The starting design was an antibody Fv set against an Lrp/AsnC family transcriptional regulator from Tateyamaria sp., with both variable domains on the target. All structures and binding effects here were computed, not measured.

Target sequence: MSTCVFIQIRCRPGTTYKVAEEITLREIHSELYSTSGAYDLLMKLYVPADQDVGKFINEHLLDIDGIERSMTTMTFKVF

Starting design: VH: EVKLQESGGGLVQPGGSLKLSCATSGFTSEFYLDYWVRQTPEKRLEWVAYIYVYLGKQYYPDTVKGRFTISRDNAKNTLYLQMSRLKSEDTAMYYCARLEYKTKESYWGQGTTVTVSS VL: DIVLTQSPSSLSASLGDTITITCHASQNIFILISWYQQKPGNIPKLLIYKTDLLHTGVPSRFSGSGSGTGFTLTISSLQPEDIATYYCQQRNLRSFTFGGGTKLEIK

The two are predicted to dock like this:
Amino acid sequence: MSTCVFIQIRCRPGTTYKVAEEITLREIHSELYSTSGAYDLLMKLYVPADQDVGKFINEHLLDIDGIERSMTTMTFKVF
Amino acid sequence: EVKLQESGGGLVQPGGSLKLSCATSGFTSEFYLDYWVRQTPEKRLEWVAYIYVYLGKQYYPDTVKGRFTISRDNAKNTLYLQMSRLKSEDTAMYYCARLEYKTKESYWGQGTTVTVSS
Amino acid sequence: DIVLTQSPSSLSASLGDTITITCHASQNIFILISWYQQKPGNIPKLLIYKTDLLHTGVPSRFSGSGSGTGFTLTISSLQPEDIATYYCQQRNLRSFTFGGGTKLEIK
């Protein structure tokens, strides 16, 4: 069983494609979009129930050079 | 279809140097990863280097870090592996490869043999 | 570097059998394991990525499971063309590493 999580990512100017490349090649995302507004990327991913979401993000995502901040939205129910 | 062709392998003495080349051709998606992998006589597969298109950064395992350098010449569509301070443990078939994001395919060349012995 | 420990190193089975191959990672790699098949004289071919997703054209008798540090490849209804060496691979934390391989023979 997996938890669906959305992560909005703000990148340093000029680094969005570099960040997207690394996310894409790590294959941790289900979907990845460029976006306008306060964030540059929106990522959808599934985290297995036996994994800590915060630890996963810290170990597998936040070490990517170019990420300034992220906002994680946990989900509970699909309608 | 992506095609890759390695060249530059051969026999070298311990402590020596060798530069491998990999000619690439064919269409690719926007996101791909170029890398070198070797298969030892014991049939173990070991990555030895990779390079990102947009990041331009290179990554190496501890076993070759500081001795091997991957590079790419985009104008020539050629991937290189500069090997120095070679050891007998570096004896293997060396493949260049490309991982395409969209297809999940890794395209491998046919390999070039490197033998390190006295 | 992340070490992948694959077992068994070799395996002999009959046509139609179901077999499993395990792969243990020295660190948590989430679901980011791939399985490759290498037939004699050929380069490795991708079977499964992200633990359980079949690559295009791979028969459904291949399946994968696991998360974190423990992963399994299962091959059901073994066929003669399944004679190969199987490798797990991870591409996490800025590295590629492979398991030591499992040589499958069919009697």
């Amino acid at each position: 069983m997996s938890t669906c999580v959305f992560i909005q990512i703000r990148c340093r100017p000029g680094t969005t494609y570099k960040v997207a490349e690394e996310i894409t090649l790590r294959e941790i995302h289900s979907e990845l979009y460029s976006t306008s507004g306060a964030y540059d990327l929106l990522m959808k991913l599934y985290v297995p129930a036996d994994q800590d979401v915060g630890k996963f993000i810290n170990e597998h995502l936040l070490d990517i050079d170019g990420i300034e901040r992220s906002m994680t939205t946990m989900t509970f129910k699909v309608f | 279809e992506v095609k890759l062709q390695e060249s530059g392998g051969g026999l070298v003495q311990p402590g020596g140097s060798l530069k491998l080349s990999c000619a690439t051709s064919g269409f690719t998606s926007e996101f791909y990863l170029d890398y070198w992998v070797r298969q030892t006589p014991e049939k173990r597969l070991e990555w030895v280097a990779y390079i990102y298109v947009y990041l331009g950064k290179q990554y190496y395992p501890d076993t070759v870090k500081g001795r091997f350098t991957i590079s790419r010449d985009n104008a020539k569509n050629t991937l290189y592996l500069q090997m120095s301070r070679l050891k007998s443990e570096d004896t293997a078939m060396y493949y260049c490869a490309r991982l395409e994001y969209k297809t999940k395919e890794s395209y491998w060349g046919q390999g070039t043999t490197v033998t390190v012995s006295s | 570097d992340i070490v992948l420990t694959q077992s068994p190193s070799s395996l002999s089975a009959s046509l139609g059998d179901t077999i499993t191959i395990t792969c243990h990672a020295s660190q948590n790699i989430f679901i980011l394991i791939s399985w490759y098949q290498q037939k004699p004289g050929n380069i490795p071919k991708l079977l499964i990525y992200k633990t359980d997703l079949l690559h295009t054209g791979v028969p459904s008798r291949f399946s994968g499971s696991g998360s974190g540090t423990g992963f399994t490849l299962t091959i059901s209804s073994l066929q003669p063309e399944d004679i190969a060496t199987y490798y797990c691979q991870q591409r996490n934390l800025r590295s590629f590493t492979f398991g030591g391989g499992t040589k499958l023979e069919i009697k």

Binder residues are marked HC (heavy chain) or LC (light chain), and unmarked residues belong to the target. Numbering is sequential along each chain.

CDR-H1 and CDR-H2 covered the helix from Y17 to L25, with backbone hydrogen bonds to E21. HC K104, LC K50 and LC R91 gathered around E27 in the following loop. CDR-L1 lay against I28, P48 and F56, while CDR-L3 reached E22, H60 and D63. This design was the first parent sequence, meaning the best so far, on which each trial was built.

Trial 1 combined HC F31Y, LC F30M and LC R94A. In silico, affinity declined relative to the parent sequence. HC F31 had rested on A20, E21 and T24, LC F30 had contacted V47, P48 and F56, and LC R94 had formed a salt bridge with E22. The variant could not be placed reliably, so loss of that charge pair was only one possible cause.

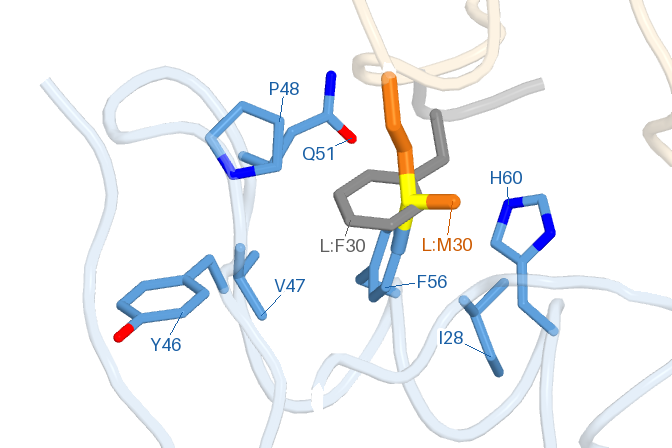
LC F30M near V47, P48 and F56, with the old side chain gray, the new one orange and target residues blue. Dashes in these pictures mark polar contacts in a single prediction; the text goes by what most predictions agree on, which may be fewer bonds.

Trial 2 made HC K57W, HC Y101M and LC F30Y. Predicted status: affinity diminished versus the parent sequence. Tryptophan could not keep the HC K57 salt bridge to D65, and methionine lacked the hydroxyl of HC Y101, which had hydrogen-bonded to H29. No dependable pose showed what replaced them.

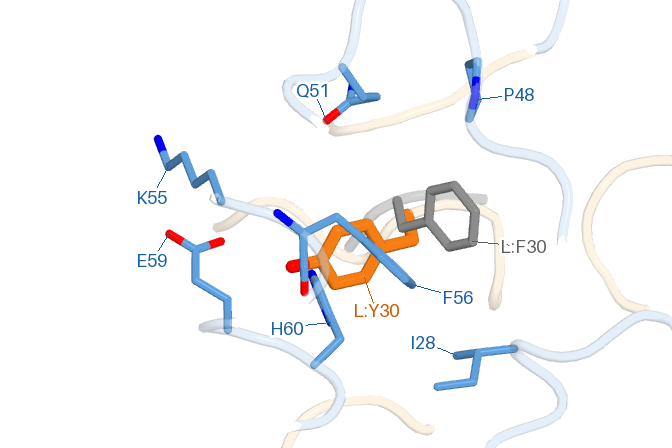
LC F30Y near Q51, F56 and E59, with the variant laid onto the parent's pose.

Trial 3 introduced HC F31L, HC L33F and LC R94G. The modelled grip on the target loosened. The heavy-chain substitutions removed a ring beside A20 and T24 and added bulk against L25, while glycine gave up the charge facing E22. Any of these could have mattered, as the new binding mode was uncertain.

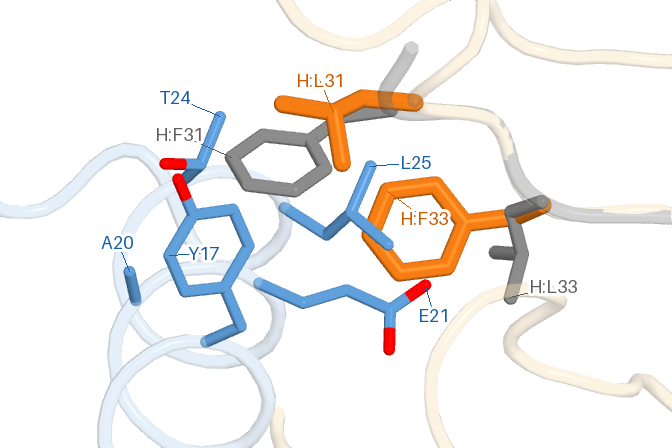
HC F31L and HC L33F near A20, E21, T24 and L25, overlaid on the parent's pose.

When HC E30Y, HC Y52Q and LC R91Y were applied in trial 4, predicted binding went down. HC E30 had only grazed Y17, but HC Y52 had lain across E21, E22 and L25, and LC R91 had paired with E27. The latter two seemed to have more to lose, though no trustworthy structure emerged.

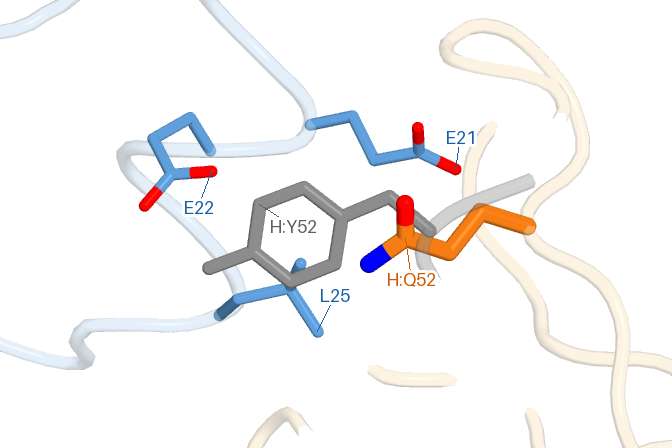
HC Y52Q beside E21, E22 and L25.

Following HC Y101N, LC F30Q and LC K50Y in trial 5, computed binding was reduced. Two aromatic side chains, one on T24 and H29 and one on the P48 and F56 patch, became smaller amides. LC K50 had hydrogen-bonded to the backbone of E27 and H29. Poorer nonpolar burial was a plausible cause, but the pose remained unresolved.

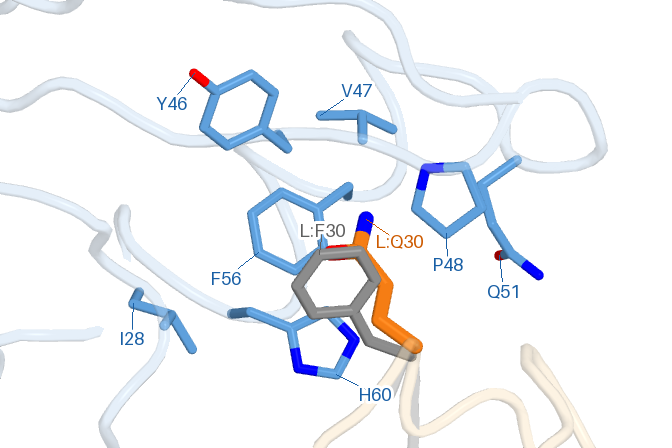
LC F30Q near V47, P48 and F56, superposed on the parent's pose.

The trial 6 variant, with HC L55Y, HC Y101F and LC L93M, was predicted to bind about as tightly as the parent sequence. HC Y55 kept contact with K18 but not E21 or E22. HC F101 gave up the H29 hydrogen bond and sat on T24 and L25, while LC M93 remained peripheral. The H29 bond therefore looked dispensable, although new contact between HC Y50 and L25 may have compensated. The parent sequence was kept.

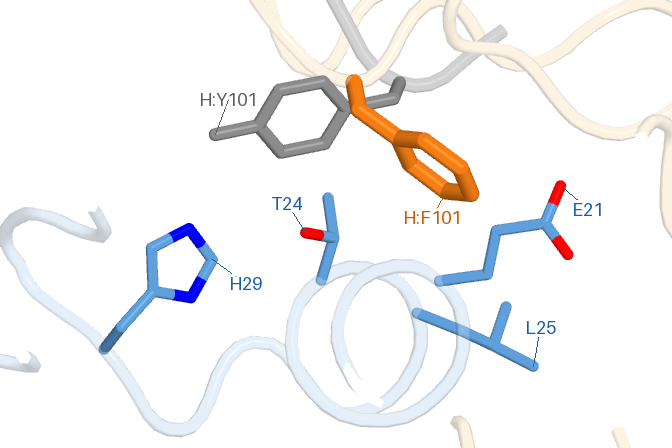
HC Y101F among T24, L25 and H29.

Trial 7 combined LC I31Y, LC N92R and LC R94Y. In silico, affinity fell below that of the parent sequence. The original residues had supplied packing on P48, a hydrogen bond to H60 and the E22 salt bridge, respectively. With no reliable placement of the variant, these changes could not be weighed separately.

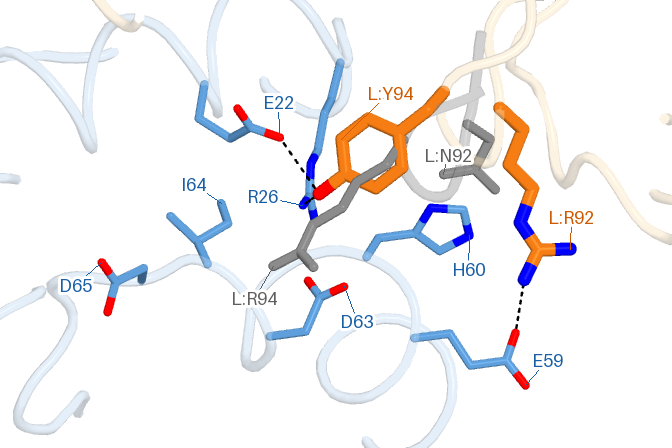
LC R94Y and LC N92R near E22, R26, H60 and D63.

Trial 8 made HC K57Y, HC Y101N and LC R91K. Computed status: affinity lower than for the parent sequence. Lysine preserved the charge that had faced E27, but the partner for D65 and the ring against T24 were gone. The complex was too uncertain to explain further.

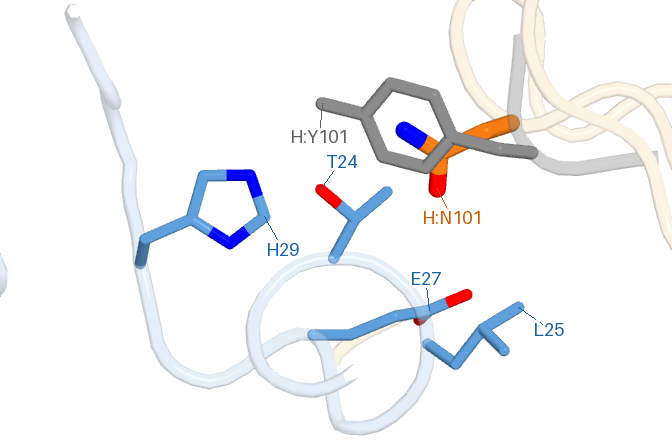
HC Y101N near T24, L25 and H29.

Trial 9 introduced LC F30Y, LC I31F and LC L93K. The predicted grip tightened greatly. LC Y30 lay against Q51, F56 and H60 and hydrogen-bonded to E59, which phenylalanine could not do. LC F31 covered both P48 and F56, where isoleucine had reached only P48. LC K93 turned a glancing approach into contact with E59 and H60, including a salt bridge to E59.

Fuller aromatic coverage with polar partners at its edge probably outweighed the backbone bonds lost at E27 and D63. No single substitution could be credited, and LC F30Y had also been in the losing trial 2. All three entered the parent sequence.

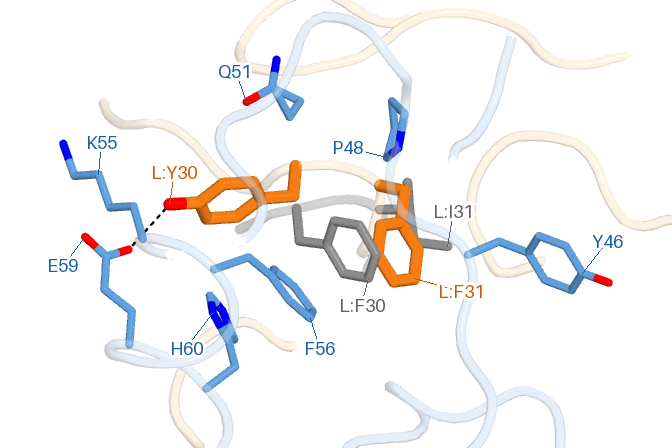
LC F30Y and LC I31F against P48, Q51, F56, E59 and H60.

With HC K102R, HC K104R and LC R94P applied in trial 10, modelled binding went down. HC position 102 stayed off the target, and HC R104 merely brushed H29 where lysine had rested on E27. LC P94 lost the E22 salt bridge and made no lasting contact. Proline may also have distorted the loop.

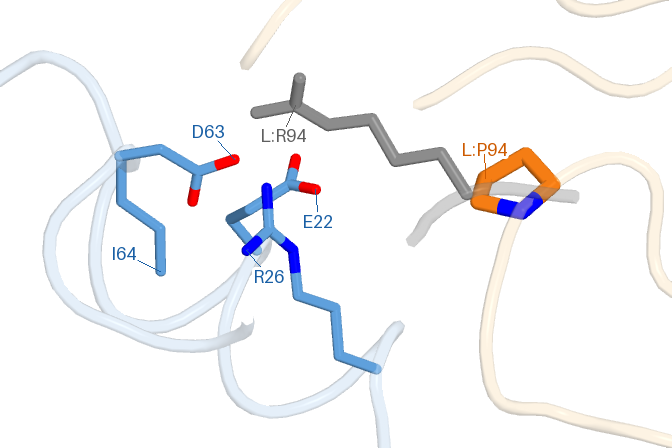
LC R94P near E22, R26 and D63.

Following HC L55T, LC F31H and LC Y49W in trial 11, predicted binding was reduced. HC T55 held K18 but let go of E21 and E22, and LC W49 scarcely reached E27. LC H31 retained P48 and F56 and added a hydrogen bond to the Y46 backbone. A more polar ring may have suited this hydrophobic patch less well, even with that bond.

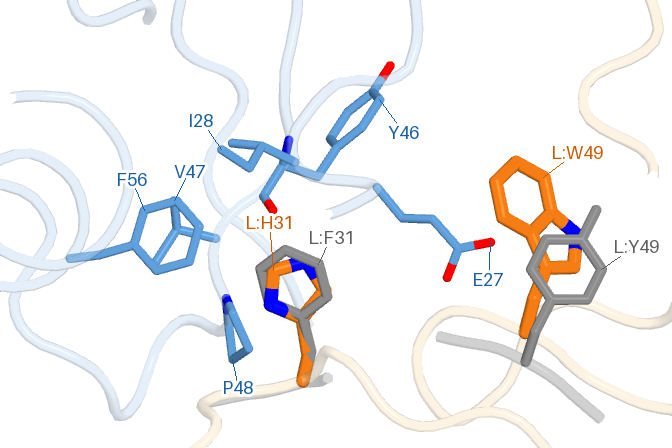
LC F31H and LC Y49W with E27, Y46, P48 and F56.

The trial 12 variant, carrying HC Y54N, HC K57H and LC F31D, was expected to bind far less tightly than the parent sequence. HC N54 lost Y17 and the backbone bond to E21, and HC H57 lost a marginal approach to D65. LC D31 touched P48 but no longer F56. Placing a carboxylate on a nonpolar surface strips away its water without offering a partner, which likely contributed.

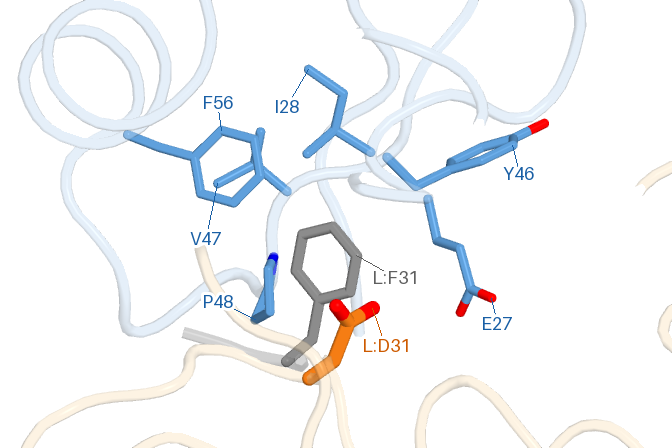
LC F31D near I28, P48 and F56.

Trial 13 combined HC V53N, HC Y54N and LC K50R. In silico, affinity was on par with the parent sequence, which was kept. HC N53 lost its backbone bond to E21, but HC N54 bonded to E21 through both backbone and side chain. LC R50 still held the H29 backbone. Tolerance of HC Y54N here pointed toward LC F31D as the main liability in trial 12, without isolating it.

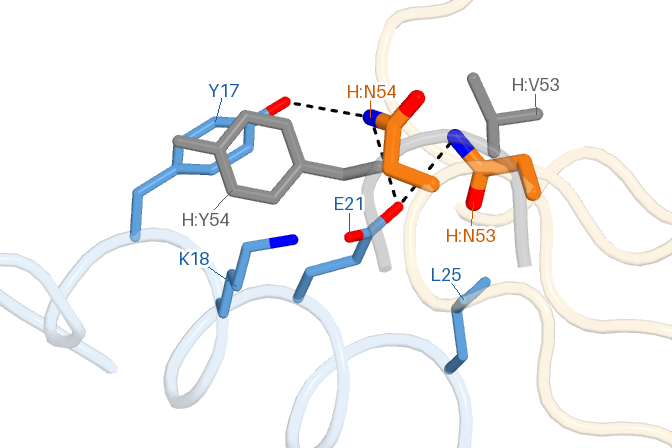
HC Y54N and HC V53N near Y17, K18 and E21.

Trial 14 made HC F31E, HC Y52T and HC Y101L. Predicted status: affinity diminished versus the parent sequence. HC E31 abandoned A20, E21 and T24, perhaps repelled by E21. HC T52 hydrogen-bonded to E21 but left E22 and L25, and HC L101 kept only T24. Removing three rings together apparently left the helix poorly covered.

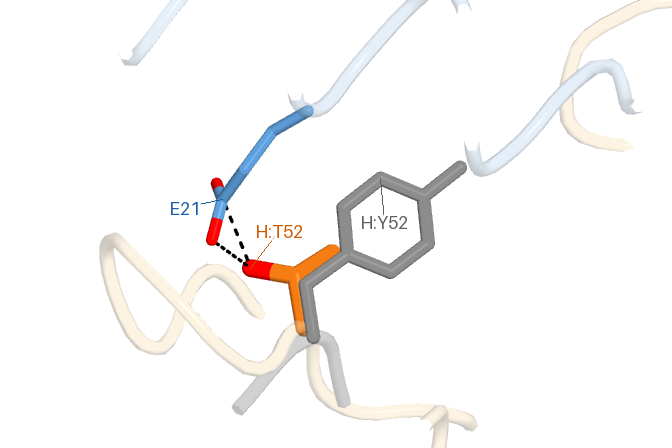
HC Y52T beside E21, with the old binder laid onto the new pose.

Trial 15 introduced HC K102R, HC K104R and LC L32Q. The computed grip tightened. LC L32 had leaned on I28 and H60, whereas glutamine hydrogen-bonded to both the R26 backbone and H60 while touching F56. HC R104 formed a salt bridge with E27, and HC R102 stayed out of contact.

The same arginines had accompanied a loss in trial 10, so the difference lay in gaining LC Q32, keeping LC R94, or both. An amide can donate and accept hydrogen bonds, which seemed to suit this spot between loop and helix. All three substitutions were carried forward.

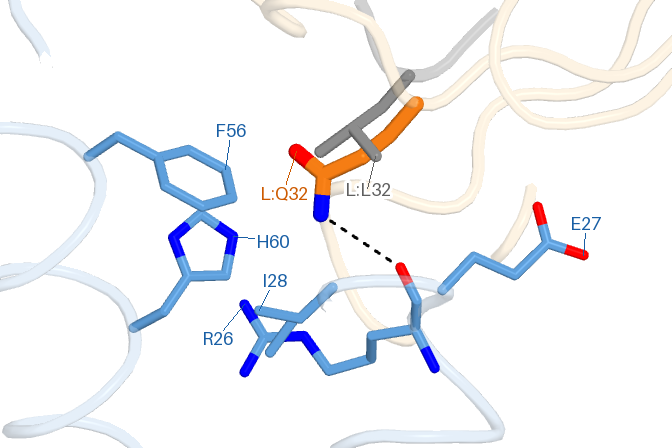
LC L32Q among R26, I28, F56 and H60.

When LC Q32R, LC Y49R and LC R94S were applied in trial 16, predicted binding dropped sharply. LC R32 preserved the bonds to R26 and H60, and LC R49 gained a salt bridge to E27. LC S94, however, made no stable contact where arginine had paired with E22 and D63. That was the likeliest cost, since every trial replacing LC R94 had fared worse, though always alongside other substitutions.

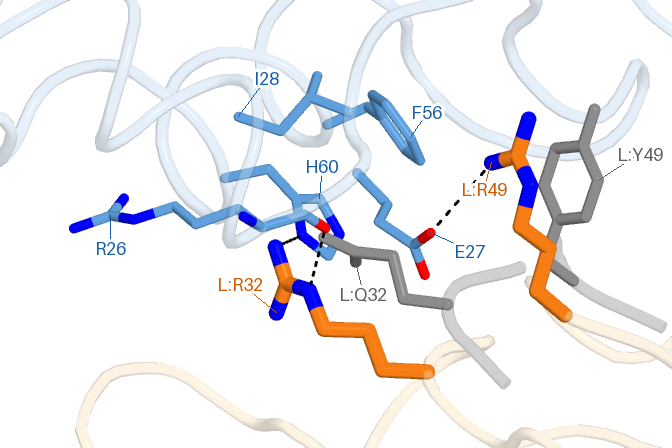
LC Q32R and LC Y49R near R26, E27 and H60.

Following HC L55G, HC Y101L and LC R91T in trial 17, modelled binding was enhanced. HC G55 gave up K18, and HC L101 kept E21 and L25 but not T24. LC T91 lost the E27 salt bridge and bonded to the backbone of R26 instead of L25. Meanwhile LC K50 paired with E27, HC R104 settled against it, and HC W47 reached L25. Smaller side chains may have let their neighbors fit more closely. All three substitutions were adopted.

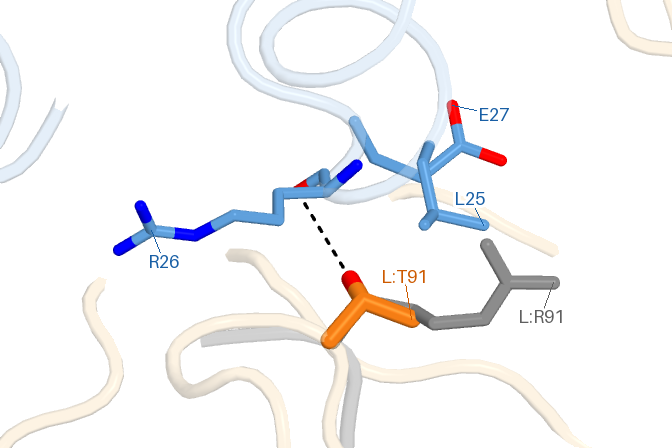
LC R91T beside L25, R26 and E27.

The trial 17 variant was the best overall and was predicted to bind far better than the start, with a confidently modelled interface. It carried HC L55G, HC Y101L, HC K102R and HC K104R, together with LC F30Y, LC I31F, LC L32Q, LC R91T and LC L93K.

Final design: VH: EVKLQESGGGLVQPGGSLKLSCATSGFTSEFYLDYWVRQTPEKRLEWVAYIYVYGGKQYYPDTVKGRFTISRDNAKNTLYLQMSRLKSEDTAMYYCARLELRTRESYWGQGTTVTVSS VL: DIVLTQSPSSLSASLGDTITITCHASQNIYFQISWYQQKPGNIPKLLIYKTDLLHTGVPSRFSGSGSGTGFTLTISSLQPEDIATYYCQQTNKRSFTFGGGTKLEIK

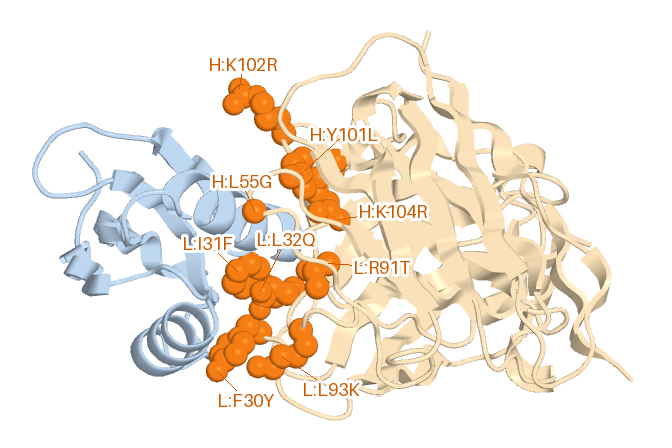
The final complex, with the target pale blue, the binder pale orange and side chains that differ from the start as orange spheres.

The predictions favored a binder that covered two nonpolar surfaces. Along A20 to L25, that meant aromatics at HC 31 and HC 52, with HC L33, HC W47, HC Y50 and HC L101 around L25 and the CDR-H2 backbone bonded to E21. Over P48 and F56, it meant tyrosine at LC 30, also reaching E59, and phenylalanine at LC 31. Between these surfaces, the best design used neutral hydrogen-bonding residues, LC Q32 and LC T91, to hold the R26 backbone.

Positive charge was favored at particular sites: LC R94 for E22 and D63, and HC R104 and LC K50 for E27. The case was weaker for HC R102, which made no contact, and LC K93, which ended near the like-charged R26 without its E59 bridge. HC 55 appeared to need no side chain. The predictions argued against replacing LC R94, putting polar or acidic residues at LC 31, and stripping the rings from HC 31 and HC 52, although each lesson came from substitutions made in groups.